The binder covers a helical stretch of the target and a neighbouring loop, where charged side chains sit among hydrophobic ones. The target is a DUF1365 domain-containing protein from Hyphomicrobiales, and the binder is a nanobody.

Target sequence: MGYWPEHIIEGERLDLSHVEPFQLNCYVKNLDRTLCLDVVFSNHCFTEAFKEGEHAPALKIMDGSSPRAFDRRRYALSAHLPGLVRSLPGAAVWQTPTERNYMYFMALIDGSGRDYQMFFHLKKEKGSADLRLRVESAYSVERAGALIKSSTKVRFPVLCQKVFQNQLLRFHTKR

Starting nanobody: DVQLQASGGGSVQAGGSLRLSCVASQNLNDDAFWGWYRQVPGSQRERVALIAFDEPFYAGSVEGRFTISRDNAKNSIYLQMNNLKPEDSAVYYCRAVVIRSYWGQGTQVTVSS

A model of the two together, with the target as the first chain:
């Protein structure tokens, strides 16, 4: 039994094998320690909000009690998500200016000038992993530069350190 | 029903090149994503490369040496493999995903030292 429930879209079983949960290791120099992250994905990575009259009922996928609609473009682009997540230990990420819950994003710029942005939360985990990374959404945008300019940049291992030490849970508003 | 035919495998000396091809039996729309996977007997199948909307992604072990490309007019994807190493020896499978996965039958790549 996999993480995802079975979904039938247009008479076919939806293949979600590329977004099954996995573990990611991230070396954190200041801790001299490799942290283990449990990575999970939201179904928002391949859905959008369901709209009555616009979306066929056959496209419906539930997010708890909230209806979502399967979105083919988001789904196809979600093929990039495991690779983006695995690249995080060597990357910088940005904290959005409008989020208080430690929303972060990474961007992949395509050859056409469009950006694919992956948004995630990171929290300390009490189980077998040190941290939990949840990819909350991902989608293509025409102009990512404005969001980057209004966001705070941080190296991903430094972010992991701060979350592991409970620093971000206290909302450091002066930084 | 969609069928994928993989070809282009063979034997080559280390440092050599091969080009794999995968042809779909019908036109898949631009929303499909494609991939190349490889498997050595006794191991799990591993992802080598993916392409969606002409954006490629590579496994770290092949980055800089392999290039995935797509030709929608020919319903095909390709894997250009340069600077081949013995550890690249495997059966290579192509995959296309629209809603469900479609797999090719595999093509053997053997790299001699």
């Amino acid at each position: 039994m996999g993480y995802w429930p079975e979904h039938i879209i247009e008479g076919e079983r939806l293949d979600l094998s590329h977004v099954e949960p996995f573990q990611l290791n991230c070396y954190v120099k200041n801790l001299d320690r490799t942290l283990c992250l449990d990575v999970v994905f939201s179904n928002h990575c391949f859905t959008e909000a369901f709209k009555e009259g616009e979306h066929a009922p056959a496209l419906k996928i539930m997010d708890g009690s909230s209806p979502r609609a399967f979105d083919r473009r988001r789904y196809a682009l979600s093929a990039h998500l495991p690779g983006l997540v695995r690249s995080l230990p060597g990357a910088a990420v940005w904290q959005t200016p409008t989020e208080r819950n430690y929303m972060y994003f990474m961007a992949l710029i395509d050859g056409s000038g469009r950006d694919y942005q992956m948004f995630f939360h990171l929290k300390k985990e009490k189980g077998s992993a040190d941290l939990r990374l949840r990819v909350e959404s991902a989608y293509s945008v025409e102009r990512a530069g404005a969001l980057i300019k209004s966001s705070t940049k941080v190296r991903f291992p430094v972010l992991c350190q701060k979350v592991f030490q409970n620093q971000l849970l206290r909302f450091h508003t002066k930084r | 029903d969609v069928q994928l035919q993989a070809s282009g495998g063979g034997s080559v000396q280390a440092g050599g090149s091969l080009r794999l091809s995968c042809v779909a039996s019908q036109n898949l729309n631009d929303d499909a994503f494609w991939g190349w996977y490889r498997q050595v007997p006794g191991s799990q199948r591993e992802r080598v490369a993916l392409i969606a909307f002409d954006e490629p992604f590579y496994a770290g072990s092949v980055e800089g040496r392999f290039t995935i490309s797509r030709d929608n007019a020919k319903n095909s994807i390709y894997l250009q493999m340069n600077n081949l190493k013995p550890e690249d020896s495997a059966v290579y499978y192509c995959r296309a995903v629209v809603i469900r996965s479609y797999w090719g039958q595999g093509t053997q790549v053997t790299v001699s030292s």

Every structure and outcome here is computed, and no binder has been made or tested. Numbering runs sequentially along each chain, with no antibody scheme. Each candidate edits the running best, initially the starting nanobody, and is compared with it.

## Positions 29 and 50

Binder Asn29 in CDR1 grazes target Arg72, and Leu50 in CDR2 rests on target Ala79. Is Asn29→Pro + Leu50→Tyr likely to strengthen binding?

No, it probably weakens it greatly, and no reliable pose emerges. Proline may distort the loop or tyrosine may crowd the helix, but their effects cannot be separated.

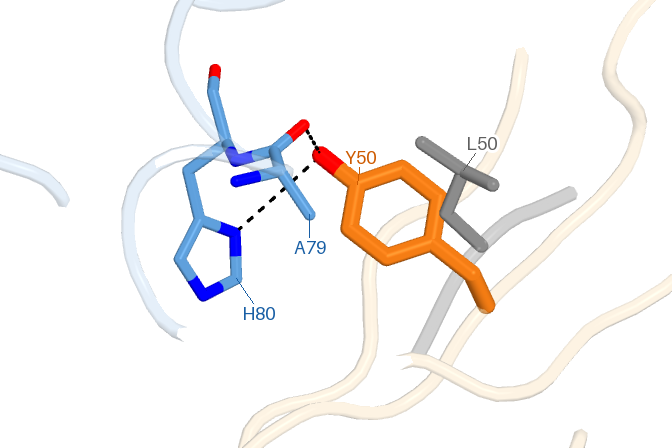
Leu50→Tyr beside target Ala79 and His80, with the old side chain gray, the new one orange and target residues blue. Here and below, any dashes link polar atoms that lie close in one sampled model; the text follows the consensus of the predictions, so the two can differ.

## Position 29

Binder Asn29 sits at the fringe, just reaching target Arg72. Does Asn29→Glu confer improved recognition of the target?

No, predicted recognition is about the same. Glu29 finds no steady partner, and binder Glu55 stops packing on target His80. The new charge may be too peripheral to matter.

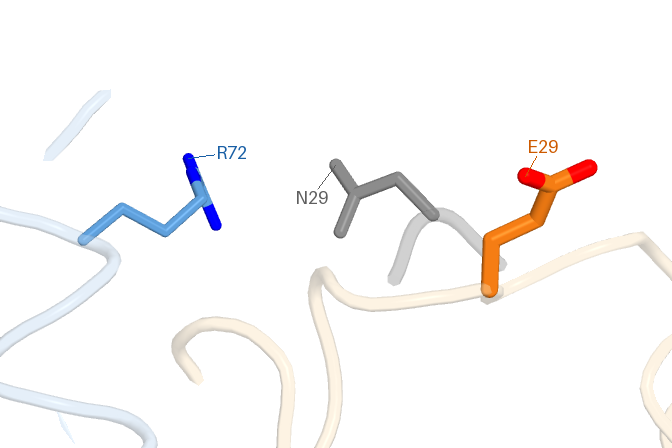
Asn29→Glu near target Arg72.

## Position 33

Binder Phe33 in CDR1 lies against target His18, Tyr75, Ala76 and Ala79. Can Phe33→Lys be regarded as beneficial for engagement of the target?

No, it is predicted to be highly detrimental, leaving no dependable pose. This largely nonpolar patch probably accommodates a long, charged side chain poorly.

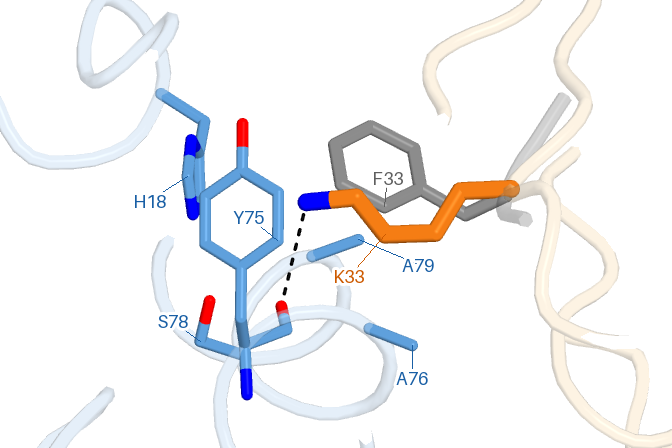
Phe33→Lys with target His18, Tyr75, Ala76 and Ala79.

## Position 100

Binder Arg100 in CDR3 packs against target Glu12 and forms a salt bridge with it. Is Arg100→Tyr likely to tighten binding?

No, it probably loosens it severely, and the binder's placement becomes uncertain. Tyrosine has no positive charge to offer this acidic part of the loop, which may explain the loss.

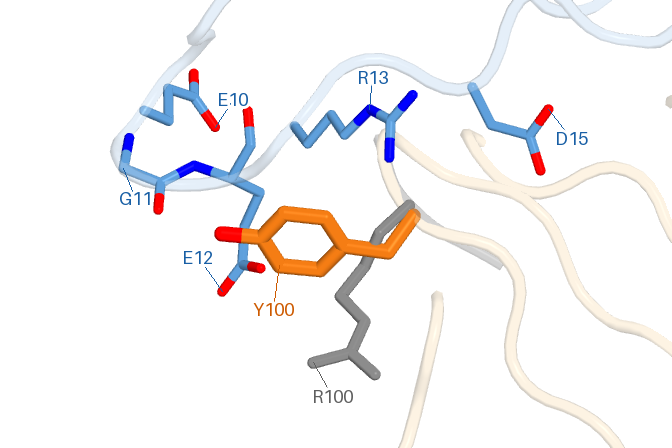
Arg100→Tyr, overlaid on the earlier pose, near target Glu10, Glu12 and Asp15.

## Position 99

Binder Ile99 in CDR3 nestles among target Ile9, Glu12, Leu14, Phe70 and Arg72, while its backbone hydrogen-bonds to target Asp15 and Tyr75. Does Ile99→Asn improve recognition?

No, predicted recognition worsens sharply, with no convincing pose. A short polar amide is probably a poor substitute for isoleucine in a partly hydrophobic pocket.

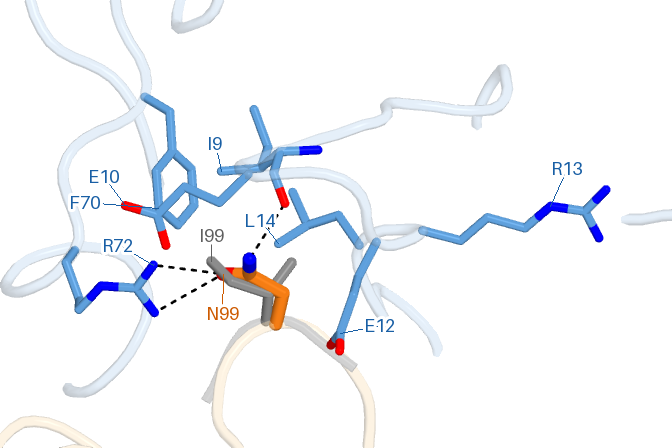
Ile99→Asn among target Ile9, Glu12, Leu14, Phe70 and Arg72.

## Positions 33 and 99

Binder Phe33 covers the target helix around Ala76, and Ile99 fills the pocket by target Leu14. Can Phe33→Tyr + Ile99→Glu be considered beneficial?

No, the pair is predicted to be very harmful, and the binder has no settled position. Burying a carboxylate near target Glu12 could be costly, though the added hydroxyl at 33 may also contribute.

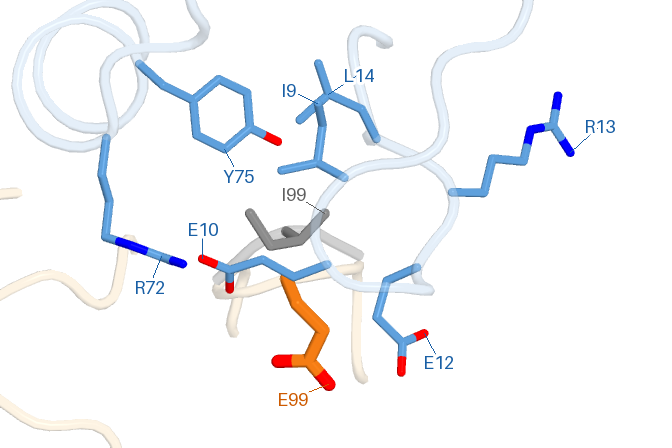
Ile99→Glu, overlaid on the earlier pose, among target Ile9, Glu12, Leu14 and Arg72.

## Position 55

Binder Glu55 in CDR2 leans on target His80 and hydrogen-bonds to it through the backbone. Is Glu55→Ile likely to strengthen binding?

Yes, likely, and this candidate becomes the running best. Ile55 packs on His80 and also reaches target Leu108. A branched hydrocarbon probably suits these neighbours better than a carboxylate does.

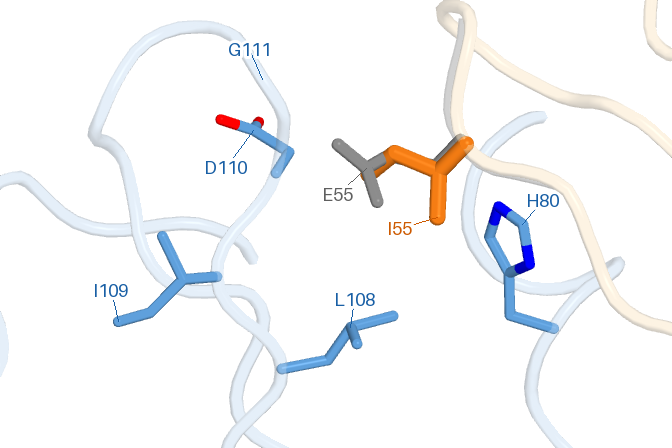
Glu55→Ile near target His80, Leu108 and Asp110.

## Position 101

Binder Ser101 in CDR3 makes a hydrogen bond to target Asp15. Does Ser101→Arg confer better recognition?

No, predicted recognition is much poorer, even though Arg101 packs on Asp15 and forms a salt bridge with it. The contacts do not explain this. One possibility is that a large side chain fits badly where binder Arg95 already pairs with that aspartate.

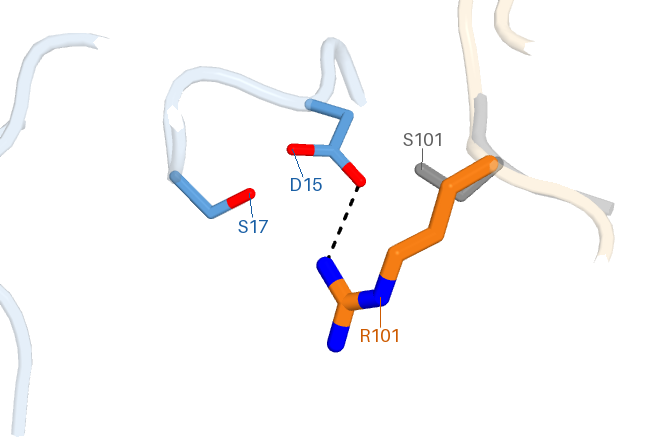
Ser101→Arg beside target Asp15 and Ser17.

## Positions 97 and 101

In CDR3, binder Val97 touches target Tyr75, and Ser101 bonds to target Asp15. Can Val97→Thr + Ser101→Gly be regarded as helpful for engagement?

No, it is predicted to be inconsequential, so neither edit is kept. Thr97, similar in shape to valine, still meets Tyr75, and Gly101 hydrogen-bonds to Asp15 through its backbone. Both roles appear to be preserved.

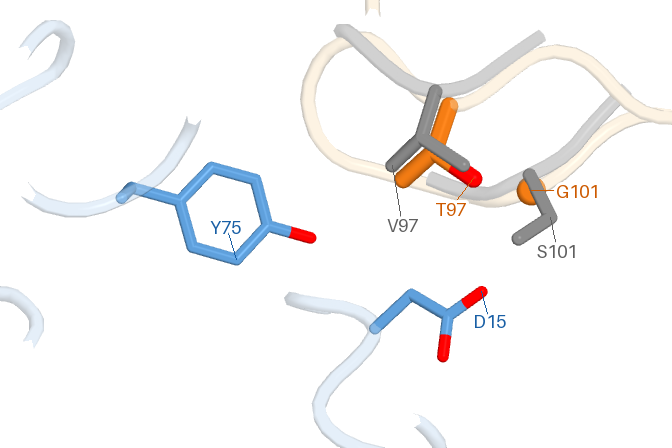
Val97→Thr + Ser101→Gly with target Asp15 and Tyr75.

## Position 53

Binder Phe53 in CDR2 lies across target Arg73, Ala76 and Leu77. Is Phe53→Trp likely to increase affinity?

No, it is probably neutral. Trp53 keeps Arg73 and Leu77 but loses Ala76, so the larger ring seems to add no useful packing.

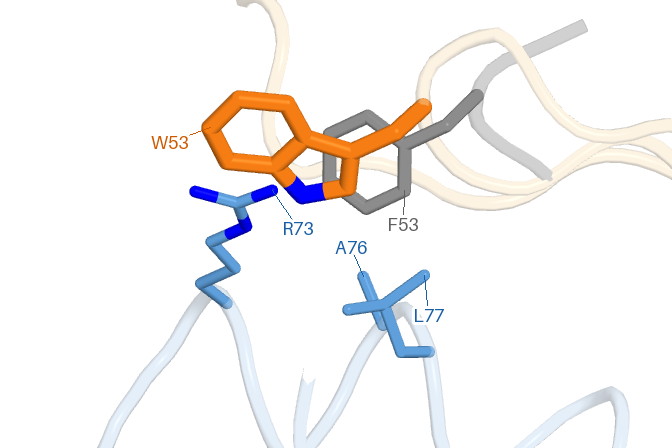
Phe53→Trp against target Arg73, Ala76 and Leu77.

## Positions 31 and 53

Binder Asp31 in CDR1 only brushes target Arg72 and Ala76, while Phe53 rests on target Arg73, Ala76 and Leu77. Does Asp31→Glu + Phe53→Leu improve recognition?

Yes, predicted recognition improves, and both edits join Ile55 in the running best. Glu31 packs on Arg72, and Leu53 keeps the ring's partners. Glutamate's longer reach or leucine's fit on the helix could be responsible, but neither is tried alone.

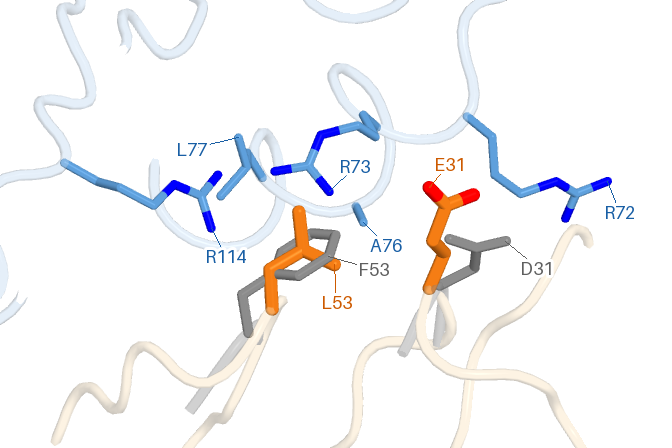
Asp31→Glu + Phe53→Leu with target Arg72, Arg73, Ala76 and Leu77.

## An amide at 33

Binder Phe33 still spans target His18, Tyr75, Ala76 and Ala79. Can Phe33→Asn be regarded as beneficial?

No, it is predicted to make little difference and is not adopted. Asn33 gives up the ring's packing but hydrogen-bonds to the backbone of Ala76. Meanwhile binder Glu31 gains a salt bridge to target Arg73, and Ile55 reaches target Asp110. These gains may offset the loss.

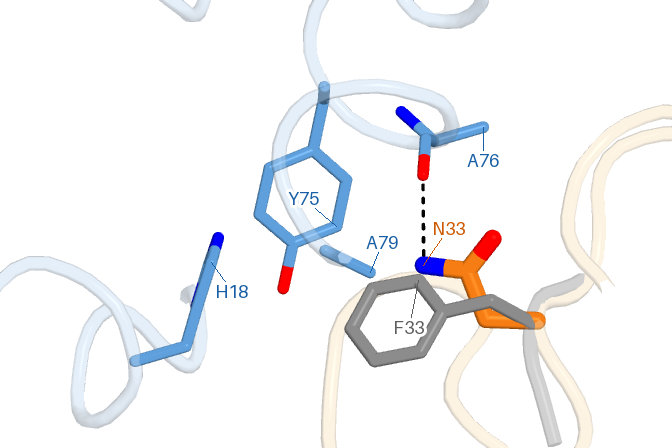
Phe33→Asn facing target His18, Tyr75, Ala76 and Ala79.

## Leucine at 33

Binder Phe33 bridges loop residue His18 and helix residues Tyr75, Ala76 and Ala79 of the target. Is Phe33→Leu likely to strengthen binding?

No, it probably weakens it considerably. Leu33 retains only Ala79. Binder Leu50 and Ala52 lose target His80, while Ala52 picks up Ala76. Hydrophobicity alone seems insufficient, since leucine offers neither the ring's coverage nor asparagine's hydrogen bond.

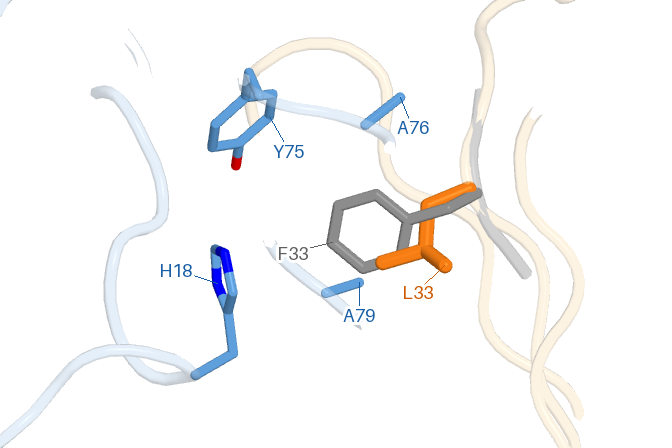
Phe33→Leu facing target His18, Tyr75, Ala76 and Ala79.

## Positions 50 and 99

Binder Leu50 now contacts target Ala79 and His80, and Ile99 sits among target Ile9, Glu12, Leu14 and Phe70. Does Leu50→Arg + Ile99→Gln enhance recognition?

No, predicted recognition falls steeply, and no trustworthy pose is found. Each edit puts a polar group where a hydrocarbon was packed, so either could be at fault.

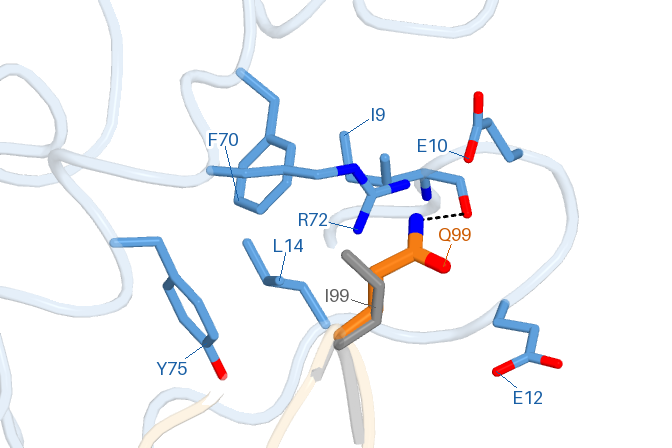
Ile99→Gln among target Ile9, Glu12, Leu14 and Phe70.

## A ring at 99

Binder Ile99 occupies the pocket formed by target Ile9, Glu12, Leu14 and Phe70. Can Ile99→Phe be considered beneficial for engagement?

No, it is predicted to be detrimental. Phe99 keeps those partners and the backbone bonds, and adds target Glu10 and Arg72. Binder Val98 also gains a backbone bond to Arg72, and Ile55 meets target Asp110. The added contacts leave the decline unexplained, though the ring may fit the pocket less comfortably.

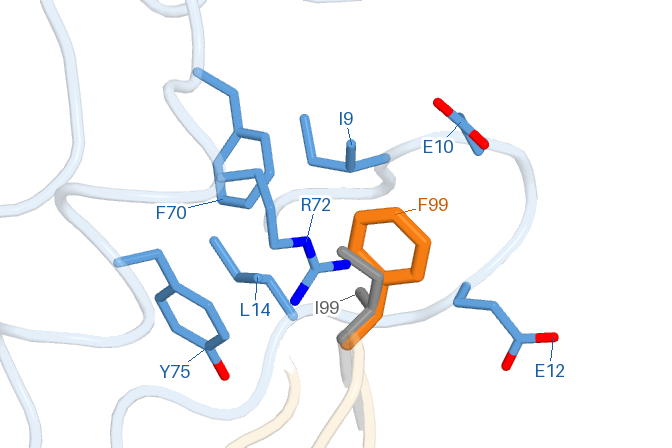
Ile99→Phe among target Ile9, Glu10, Glu12, Leu14, Phe70 and Arg72.

## Positions 33 and 101

Binder Phe33 packs on target His18, Tyr75, Ala76 and Ala79, and Ser101 hydrogen-bonds to target Asp15. Is Phe33→Tyr + Ser101→Asn likely to tighten binding?

No, it probably loosens it markedly. Tyr33 loses His18, and Asn101 touches Asp15 without the hydrogen bond. Either loss could matter, and new contacts from binder Ile55 to target Asp110 and binder Ile99 to target Arg72 apparently do not compensate.

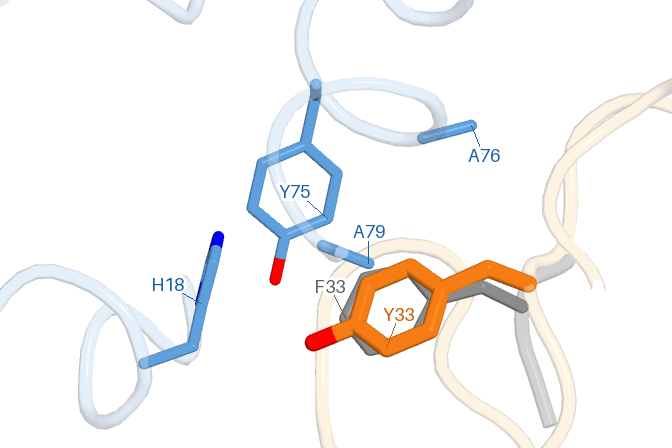
Phe33→Tyr with target His18, Tyr75, Ala76 and Ala79.

## Glutamine at 99

Binder Ile99 presses on target Ile9, Glu12, Leu14 and Phe70. Does Ile99→Gln, on its own, improve recognition?

No, predicted recognition is far worse, so this edit is damaging even without Leu50→Arg. Gln99 hydrogen-bonds to target Arg72 and to the backbone of Ile9 and Glu12, but loses Phe70. The new bonds probably fail to repay the cost of burying an amide in place of isoleucine.

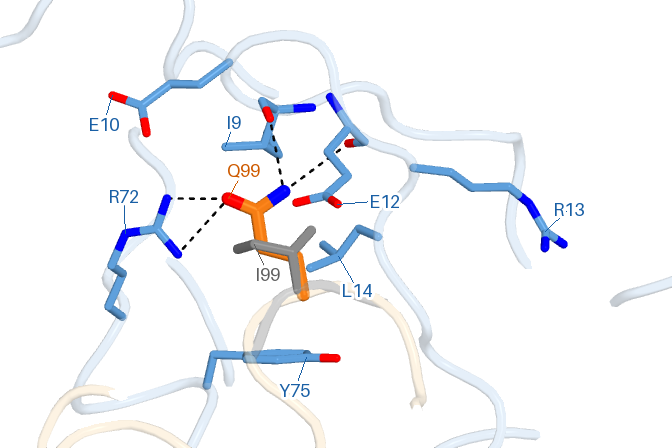
Ile99→Gln among target Ile9, Glu12, Leu14 and Arg72.

## Position 57

Binder Phe57, on the CDR2 side, rests against target Gly83. Can Phe57→Glu be regarded as beneficial for engagement?

Yes, it is predicted to be beneficial, and it enters the running best. Glu57 trades the Gly83 contact for a hydrogen bond to target His80. A directed polar bond may be worth more here than a ring lying on glycine.

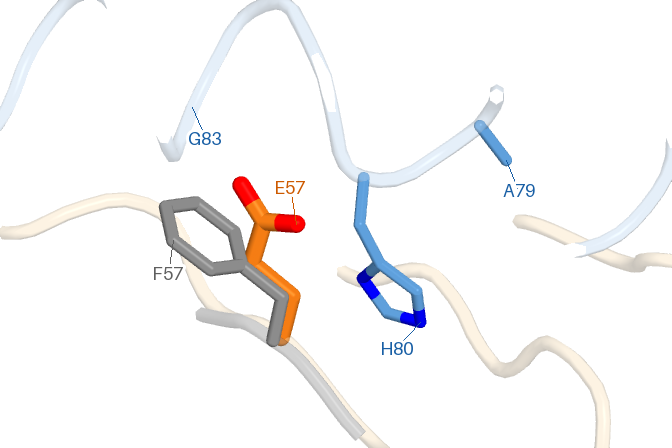
Phe57→Glu near target Ala79, His80 and Gly83.

## What the target favors

The best design overall carries Asp31→Glu + Phe53→Leu + Glu55→Ile + Phe57→Glu. It is predicted to be far better than the starting nanobody, with a confidently modelled interface.

Its sequence: DVQLQASGGGSVQAGGSLRLSCVASQNLNDEAFWGWYRQVPGSQRERVALIALDIPEYAGSVEGRFTISRDNAKNSIYLQMNNLKPEDSAVYYCRAVVIRSYWGQGTQVTVSS

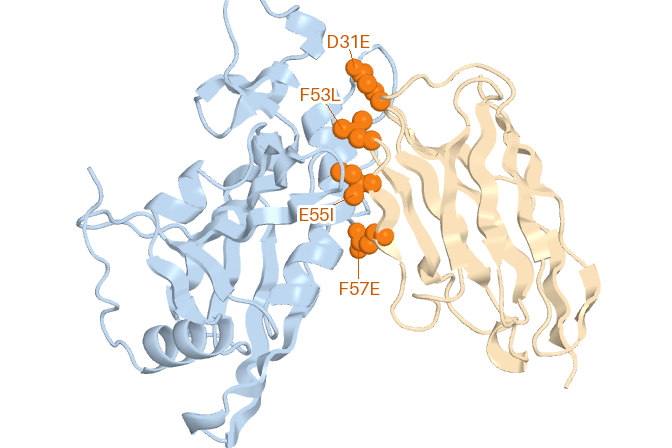
The whole final complex, with the target pale blue, the binder pale orange and the side chains that differ from the start as orange spheres.

Along the target's loop, the predictions favor leaving CDR3 intact. Binder Ile99 fills the pocket by target Ile9 and Leu14 better than any polar or aromatic replacement tried. Arg100 belongs beside target Glu12, and position 101 seems to need a small residue facing target Asp15. Binder Arg95, never edited, bonds to target Asp15 and Ser17.

Along the helix, they favor phenylalanine at binder position 33, with asparagine a tolerated alternative, and aliphatic side chains at 50, 53 and 55, although 50 is never edited alone and 53 also accepts rings. Glutamates suit the edges: Glu57 bonds to target His80, and Glu31, adopted together with Leu53, forms a salt bridge to target Arg72 in the final model.

The predictions argue against lysine or leucine at 33, polar groups or phenylalanine at 99, tyrosine at 100 and arginine at 101. At 99 and 101, even new hydrogen bonds or a salt bridge can accompany much weaker predicted binding.